# Nanobody replacements against cytidine deaminase

The target is cytidine deaminase from Eubacteriales.

Target sequence: MNNIDYKELIKKAIEARALAYVPYSNFRVGAAILTEDNSIYNGCNIENASYGATNCAERTAIFKAVSEGKTKIKAIAVIGRKDEFTYPCGICRQVIAEFADKDTIVILAKNIDEYEVKTLEEILPGAFTQKDLNI

Starting nanobody, numbered sequentially rather than by an antibody scheme: EVQLVESGGGVVQPGGSLRLSCVASRISPDDFALAWYRQTPGNQRDWLATIVSGVPPQYADSVKGRFTVSRDNAKNTVYLQMNSLRPEDTALYYCRDEYYDYWGQGTLVTVSS

Predicted complex (target, then binder):
């Protein structure tokens, strides 16, 4: 039985937020994922002058894990501004769905003590996935 | 509850130096995330520097090369060394706990001739 330590994952997301590259928006976001084997990968948002090339914190964390052969996510924590819950954008939700199940835990945090726990299904119901491609 | 107490503010001439301190109670010496901000009247708080355990210190471009953040693990204290101070550095300086969103009450720095 694997218990997910939500606060530890939020702490890792906060640590990643500290390294955010945000010269254009000054809006720092951190994310941390827990893979199936209980490894933690974190990432921050990385902006680009060409906004289409900007990479969100969630994708940074996921792509680090995938680049090491870890393709299954059990949980993801996201933290942005202290006064607001930061939801993954539509593109990031779809990237999460590629490597996660409908029951994957999504933690939306204001700080280490204030967070909400949702499932991927709750934030991206009916996501387009491999099943929809009949592969 | 985490408490943060800033000190070391004062009046200094342009080109001078000050070192600010942030004493953080109930924070583990090996597990911390602290940042420095400053605020001028009528403006939002501006991020200056972040020091997180296990992560390289980060600085805003406006202070890079002039300000240095460091930590004394034995005293559970984070410092902001401010060199080559300019009149535009005049502000109320805050430290913040990035894990729990606690702010200190601030320490005033005035740079004037």
């Amino acid at each position: 039985m694997n218990n997910i330590d939500y606060k530890e994952l939020i702490k890792k997301a906060i640590e990643a937020r500290a390294l955010a590259y945000v010269p254009y928006s000054n809006f720092r976001v951190g994310a941390a994922i827990l893979t199936e084997d209980n490894s933690i990968y974190n990432g921050c948002n990385i902006e680009n002058a060409s906004y289409g090339a900007t990479n969100c914190a969630e994708r940074t964390a996921i792509f680090k894990a995938v680049s090491e052969g870890k393709t299954k996510i059990k949980a993801i924590a996201v933290i942005g501004r202290k006064d607001e819950f930061t939801y993954p954008c539509g593109i990031c939700r779809q990237v999460i769905a590629e490597f996660a199940d409908k029951d994957t835990i999504v933690i939306l945090a204001k700080n280490i003590d204030e967070y909400e726990v949702k499932t991927l299904e709750e934030i991206l119901p009916g996501a387009f996935t491999q099943k929809d491609l009949n592969i | 509850e985490v408490q943060l107490v800033e000190s070391g503010g004062g009046v200094v001439q342009p080109g001078g130096s000050l070192r600010l301190s942030c004493v953080a109670s109930r924070i583990s010496p090996d597990d911390f995330a602290l940042a420095w901000y400053r605020q001028t009247p009528g403006n939002q708080r501006d991020w200056l520097a972040t020091i997180v355990s296990g992560v390289p210190p980060q600085y805003a471009d406006s202070v890079k090369g002039r300000f240095t953040v460091s930590r004394d693990n034995a005293k559970n204290t984070v410092y902001l060394q401010m060199n080559s101070l300019r009149p535009e550095d005049t502000a109320l300086y805050y430290c913040r706990d990035e894990y729990y969103d606690y702010w200190g009450q601030g320490t005033l720095v005035t740079v004037s001739s």

All structures and binding effects here come from computation, not measurement.

## Candidate 1

The binder's replacements are aspartate 31 to asparagine, arginine 96 to serine, tyrosine 100 to phenylalanine and aspartate 101 to isoleucine. Asp31 forms a salt bridge with target Lys11, near the like-charged Glu15. The other three pack on target Lys82, Ile112 and Asp113, and Asn111, respectively.

With these in place, predicted binding falls sharply. No reliable pose emerges, leaving the cause unresolved, and the starting design stays.

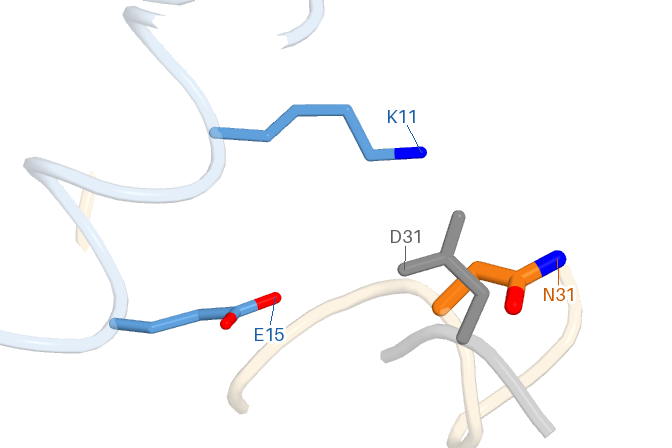
Aspartate 31 to asparagine, overlaid on the earlier pose near target Lys11 and Glu15, with the old side chain gray, the new orange and target residues blue. In every panel, a dashed line is a polar contact in that particular model; some don't hold up in repeat predictions, and the text doesn't count them.

## Candidate 2

Aspartate 31 to leucine removes the charge facing target Lys11, and proline 56 to aspartate changes a residue grazing target Leu19.

Introduced together, they severely impair predicted binding. The complex cannot be modelled confidently, though losing the salt bridge may contribute.

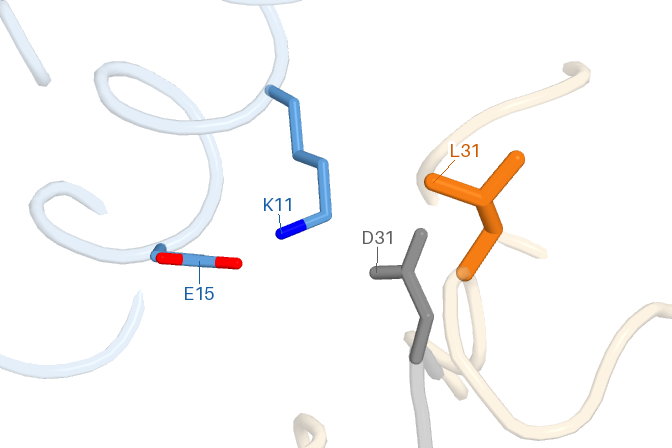
Aspartate 31 to leucine, with target Lys11 and Glu15.

## Candidate 3

The replacements are aspartate 31 to methionine, valine 52 to glycine, tyrosine 99 to arginine and tyrosine 100 to histidine. Val52 brushes target Glu15 and Ala18. Tyr99 packs on the target helix at Lys11, Ile14 and Glu15, hydrogen-bonds to Glu15 and pairs backbones with Ile112.

This binder is predicted to underperform the starting design badly. Its placement is uncertain; arginine plausibly suits the site poorly, bringing positive charge toward target Lys11.

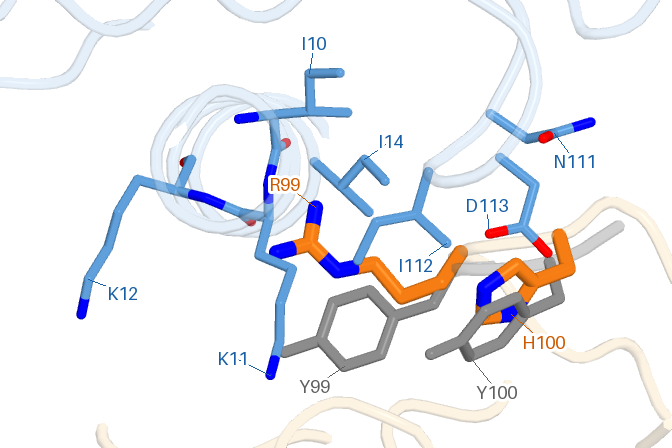
Tyrosine 99 to arginine and tyrosine 100 to histidine, overlaid on the earlier pose near target Lys11, Ile14 and Ile112.

## Candidate 4

This candidate changes alanine 33 to valine, valine 52 to leucine, valine 55 to tyrosine and glutamine 58 to arginine. Ala33 grazes target Ile14, Val52 lightly meets Glu15 and Ala18, and the other two CDR2 residues rest on Leu19.

With these in place, predicted binding rises, and all four are carried forward. Leu52 packs on target Ala18 and Leu19, Tyr55 and Arg58 remain on Leu19, and Val33 brushes Glu15 and Ala18. Framework Asp61 gains target Pro23. Larger side chains probably cover the helix's nonpolar patch better.

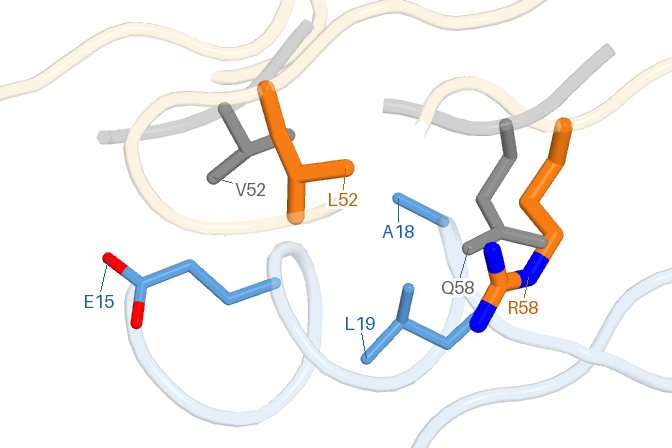
Valine 52 to leucine and glutamine 58 to arginine, with target Glu15, Ala18 and Leu19.

## Candidate 5

The replacements are aspartate 31 to lysine, serine 53 to threonine and aspartate 101 to glycine. Asp31 pairs with target Lys11, Ser53 has no lasting contact, and Asp101 packs on target Asn111.

Together they improve predicted binding, giving a new best design so far. Lys31 and Thr53 make no stable contact, and Gly101 only skims Asn111. Framework Tyr37 and Arg45 now engage target Lys82, and Leu52 reaches Glu15. The Lys11 salt bridge is therefore dispensable here; shedding Asp101's side chain may let the framework settle closer.

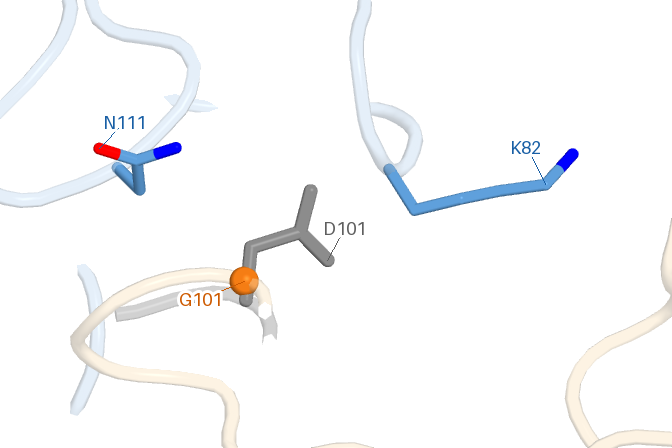
Aspartate 101 to glycine, with target Lys82 and Asn111.

## Candidate 6

Valine 33 to glutamate and leucine 52 to tyrosine both change residues facing target Glu15 and Ala18, the first touching lightly and the second packing against them.

This binder is predicted to fall far short of the best design so far, and is dropped. No dependable pose results. Glutamate could repel Glu15, and tyrosine could crowd the helix.

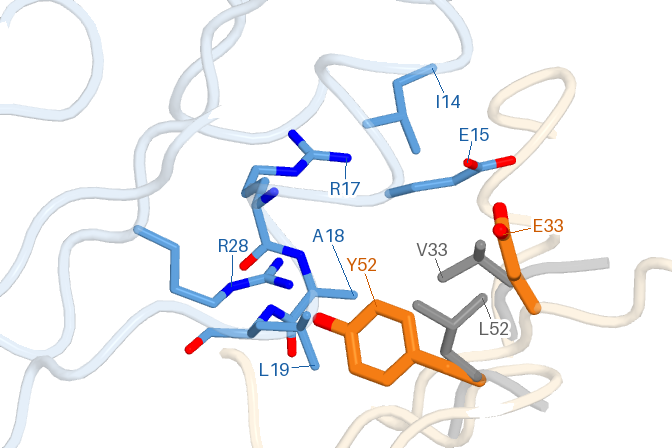
Leucine 52 to tyrosine and valine 33 to glutamate, overlaid on the earlier pose near target Glu15, Ala18 and Leu19.

## Candidate 7

Serine 28 to aspartate in CDR1 and proline 56 to serine in CDR2 change residues with no persistent target contact.

With these in place, predicted binding rises, and both are carried forward. Neither new residue holds a contact, but binder Lys31 gains a salt bridge with target Glu15, while Trp47 loses a backbone hydrogen bond to target Asn26. The benefit seems indirect, perhaps through loop shape.

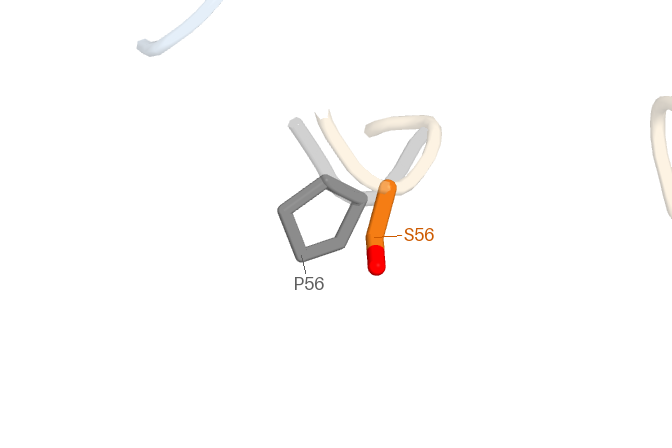
Proline 56 to serine, with no target residue near enough to draw.

## Candidate 8

The replacements are leucine 52 to isoleucine, arginine 58 to glutamine and glycine 101 to asparagine. Leu52 covers target Glu15, Ala18 and Leu19, Arg58 rests on Leu19, and Gly101 skims Asn111.

They strongly impair predicted binding and are discarded. Ile52 keeps only Glu15, while Gln58 still meets Leu19. Asn101 hydrogen-bonds to the backbones of target Lys82 and Lys110, but binder Tyr37, Gln44 and Arg45 all lose Lys82. The new bonds apparently cannot offset the lost helix and framework contacts.

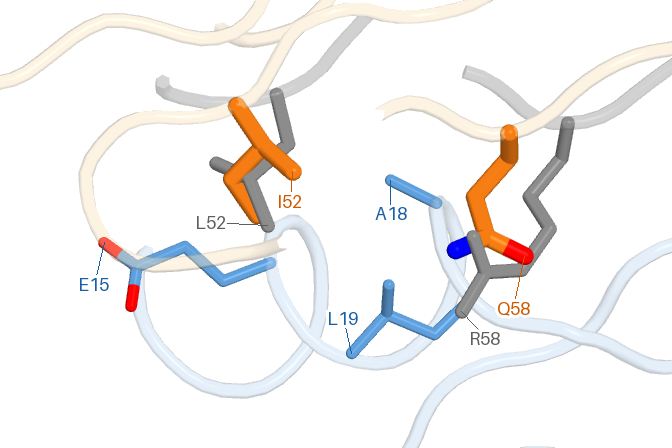
Leucine 52 to isoleucine and arginine 58 to glutamine, with target Glu15, Ala18 and Leu19.

## Candidate 9

This candidate changes lysine 31 to proline, tyrosine 99 to arginine and glycine 101 to lysine. Lys31 and Tyr99 both engage target Glu15, and Gly101 lies by Asn111.

It is predicted to trail the best design so far by a wide margin, with no trustworthy pose. Proline cannot keep the salt bridge, and the added positive charges may suit the target's nearby lysines poorly.

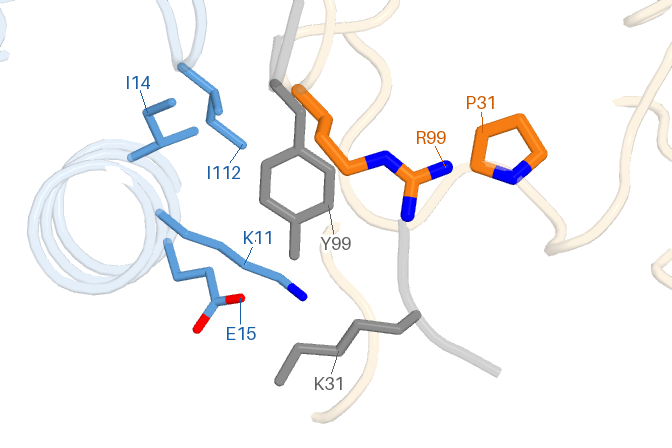
Tyrosine 99 to arginine and lysine 31 to proline, overlaid on the earlier pose near target Lys11, Ile14 and Glu15.

## Candidate 10

The replacements are tyrosine 55 to serine, arginine 96 to aspartate and tyrosine 99 to phenylalanine. Tyr55 packs on target Leu19, and Tyr99 hydrogen-bonds to Glu15. Arg96 meets target Lys82 and pairs with Asp83, near the like-charged Arg17.

With these in place, predicted binding falls, and none is kept. Asp96 forms a salt bridge with Lys82, but binder Gln44 and Arg45 lose their bonds to it. Ser55 hardly reaches Leu19, and Phe99 keeps its helix packing without the Glu15 bond. These losses probably outweigh the new charge pair.

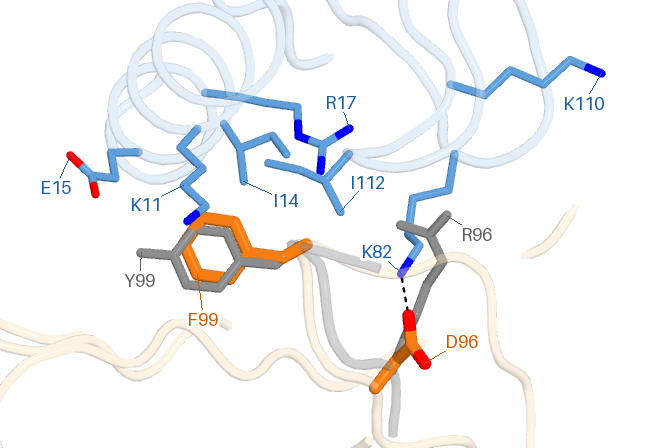
Tyrosine 99 to phenylalanine and arginine 96 to aspartate, with target Ile14, Glu15, Arg17 and Lys82.

## Candidate 11

Tyrosine 99 to aspartate removes the ring lying against target Lys11, Ile14, Glu15 and Ile112. Glycine 101 to serine adds a side chain beside target Asn111.

The pair greatly impairs predicted binding and leaves no convincing pose. A short acid probably cannot replace the ring's packing, and may repel Glu15.

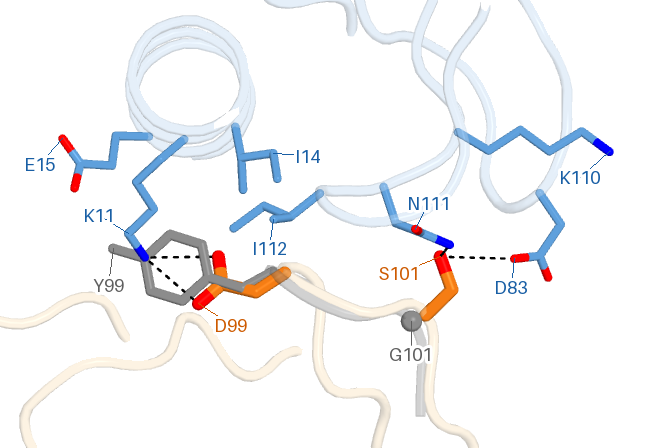
Tyrosine 99 to aspartate and glycine 101 to serine, with target Ile14, Glu15, Asn111 and Ile112.

## Candidate 12

The replacements are threonine 50 to aspartate and tyrosine 55 to tryptophan. Thr50 packs on target Ala18 and hydrogen-bonds to Arg28, while Tyr55 rests on Leu19.

This binder is predicted to do much worse than the best design so far, and cannot be placed reliably. Charge against Ala18 or excess bulk at Leu19 could be responsible.

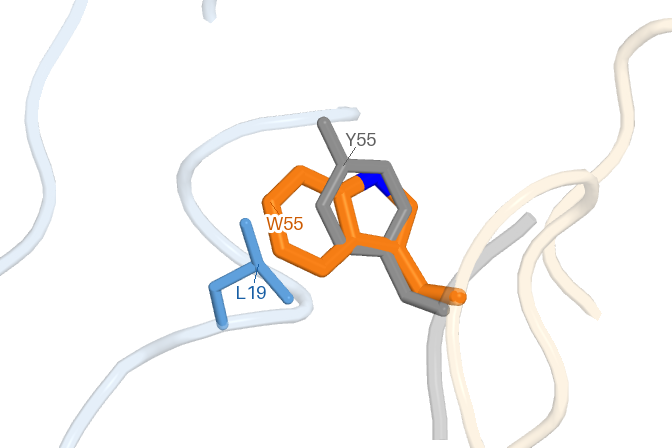
Tyrosine 55 to tryptophan, with target Leu19.

## Candidate 13

Tyrosine 99 to phenylalanine removes the hydroxyl from the residue bonded to target Glu15. Tyrosine 100 to leucine changes a residue that packs on target Ile112 and Asp113 and makes a backbone hydrogen bond to Asn111.

With these in place, predicted binding drops steeply, so both tyrosines stay. The backbone bonds survive, but Phe99 loses the Glu15 bond, Leu100 loses Asp113, and binder Lys31 leaves Glu15 for the like-charged Lys11. Nonpolar bulk alone appears insufficient here.

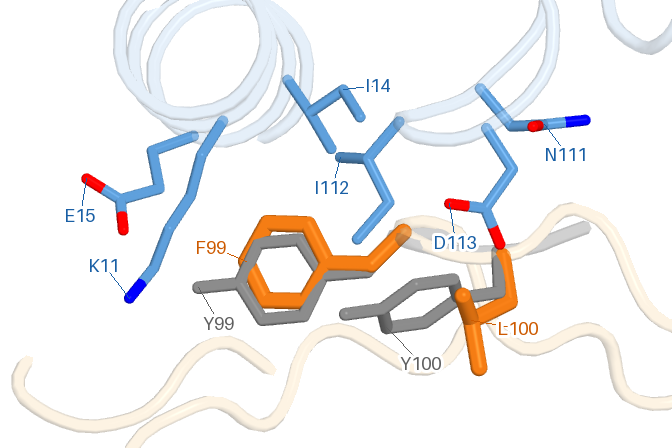
Tyrosine 99 to phenylalanine and tyrosine 100 to leucine, with target Glu15, Ile112 and Asp113.

## Candidate 14

The replacements are leucine 52 to phenylalanine, arginine 96 to lysine, glutamate 98 to aspartate and tyrosine 99 to arginine. Leu52 and Tyr99 lie on the target helix, Arg96 pairs with target Asp83, and Glu98 bridges target Arg17 and Arg28.

They severely impair predicted binding, and no pose is credible. Aspartate may be too short to reach both arginines, but Arg99 also accompanies two earlier large losses.

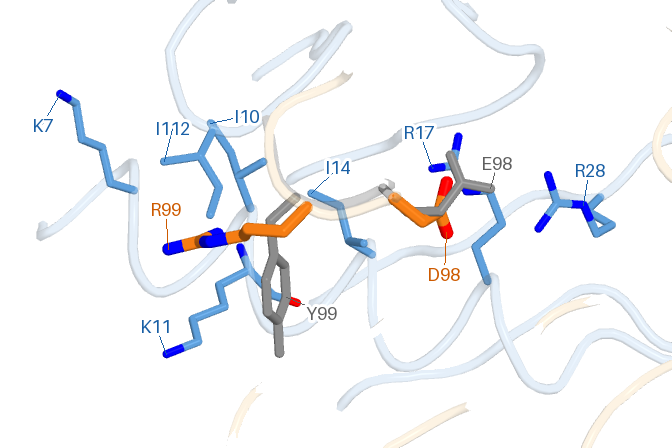
Tyrosine 99 to arginine and glutamate 98 to aspartate, overlaid on the earlier pose near target Ile14, Arg17 and Arg28.

## Candidate 15

This candidate changes threonine 50 to leucine, arginine 96 to lysine and tyrosine 99 to phenylalanine. The old residues make polar contacts with target Arg28, Asp83 and Glu15, respectively.

It is predicted to underperform the best design so far considerably, and is set aside. The pose shifts: Leu50 packs on target Ala18 and Leu19 without bonding to Arg28, Lys96 holds no contact, and Phe99 loses Glu15 and its backbone bond to Ile112. The lost polar contacts likely help position the binder.

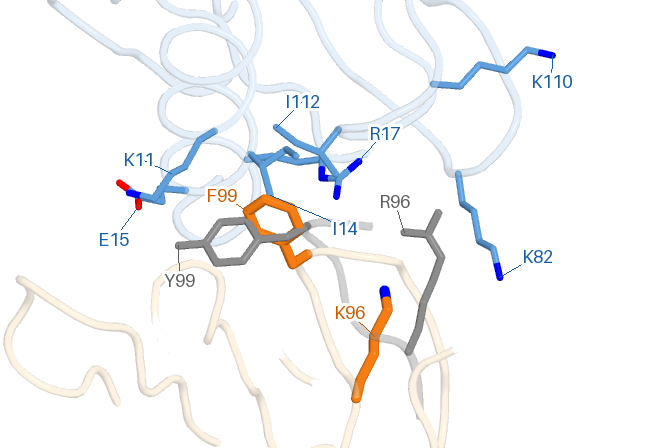
Tyrosine 99 to phenylalanine and arginine 96 to lysine, with target Glu15, Lys82 and Ile112.

## Candidate 16

The replacements are lysine 31 to aspartate, leucine 52 to valine, tyrosine 55 to valine and arginine 58 to glutamine. Lys31 pairs with target Glu15, and the others pack on Leu19.

With these starting residues restored, predicted binding falls sharply and the pose becomes uncertain. The result fits a need for fuller helix coverage, without singling out one position.

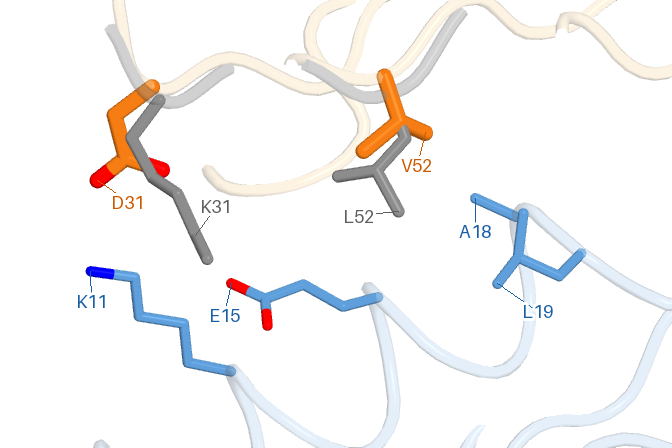
Lysine 31 to aspartate and leucine 52 to valine, overlaid on the earlier pose near target Glu15, Ala18 and Leu19.

## Candidate 17

The replacements are valine 33 to tyrosine, tyrosine 55 to asparagine and arginine 96 to histidine. Val33 brushes target Glu15 and Ala18, Tyr55 covers Leu19, and Arg96 engages Lys82 and Asp83.

They greatly impair predicted binding and are not kept. Tyr33 packs on target Ile14, Asn55 on Leu19 and His96 on Lys82. However, the salt bridges to Asp83 and Glu15 disappear, along with framework hydrogen bonds to Lys82, which probably costs more than the new packing supplies.

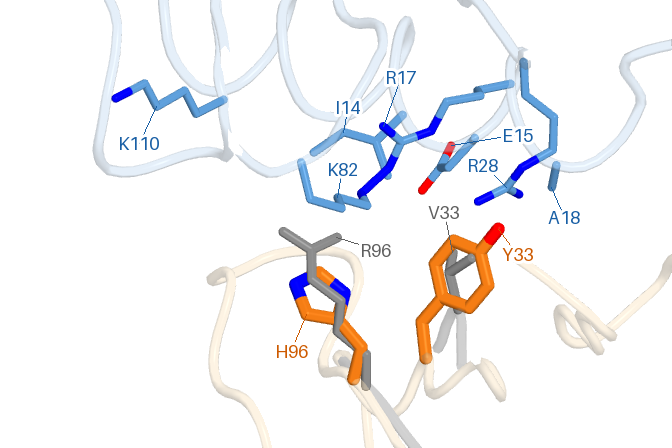
Arginine 96 to histidine and valine 33 to tyrosine, with target Ile14, Arg17 and Lys82.

## The resulting design

Candidate 7, which includes the replacements from candidates 4 and 5, is the best overall. It has a confidently modelled interface and is predicted to bind far better than the starting nanobody.

Final sequence: EVQLVESGGGVVQPGGSLRLSCVASRIDPDKFVLAWYRQTPGNQRDWLATILTGYSPRYADSVKGRFTVSRDNAKNTVYLQMNSLRPEDTALYYCRDEYYGYWGQGTLVTVSS

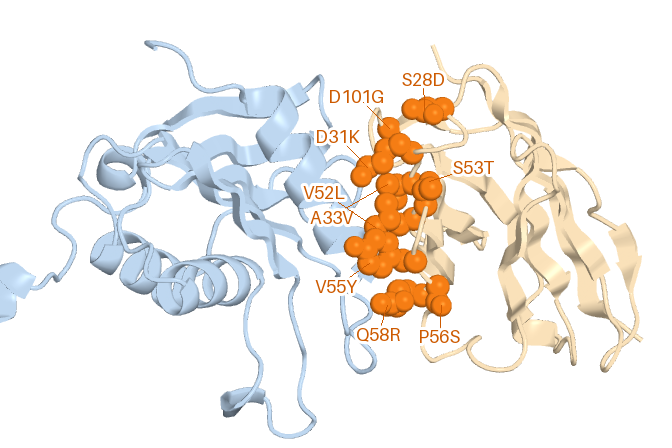
The final complex, with the target pale blue, the binder pale orange and side chains that differ from the start as orange spheres.

## What the predictions favor

Because replacements come in groups, these single-position preferences are inferences.

Along the target helix, the predictions favor leucine at binder position 52 over Ala18 and Leu19, with Tyr55 and Arg58 also covering Leu19. Binder Tyr99 supplies both a ring against target Ile14 and a hydroxyl for Glu15, which also pairs with binder Lys31. Binder Tyr100 covers target Ile112 and Asp113.

The target's charged residues favor partners with suitable reach: Glu98 for Arg17 and Arg28, Thr50 for Arg28, and Arg96 for Asp83. Glycine at binder position 101 may leave room for framework Tyr37, Gln44 and Arg45 to hold target Lys82.

The predictions disfavor designs that put a charge at position 99 or remove its hydroxyl, use smaller, beta-branched or aromatic residues in place of Leu52, replace Arg96, or give up the framework's hold on target Lys82 for a new local contact.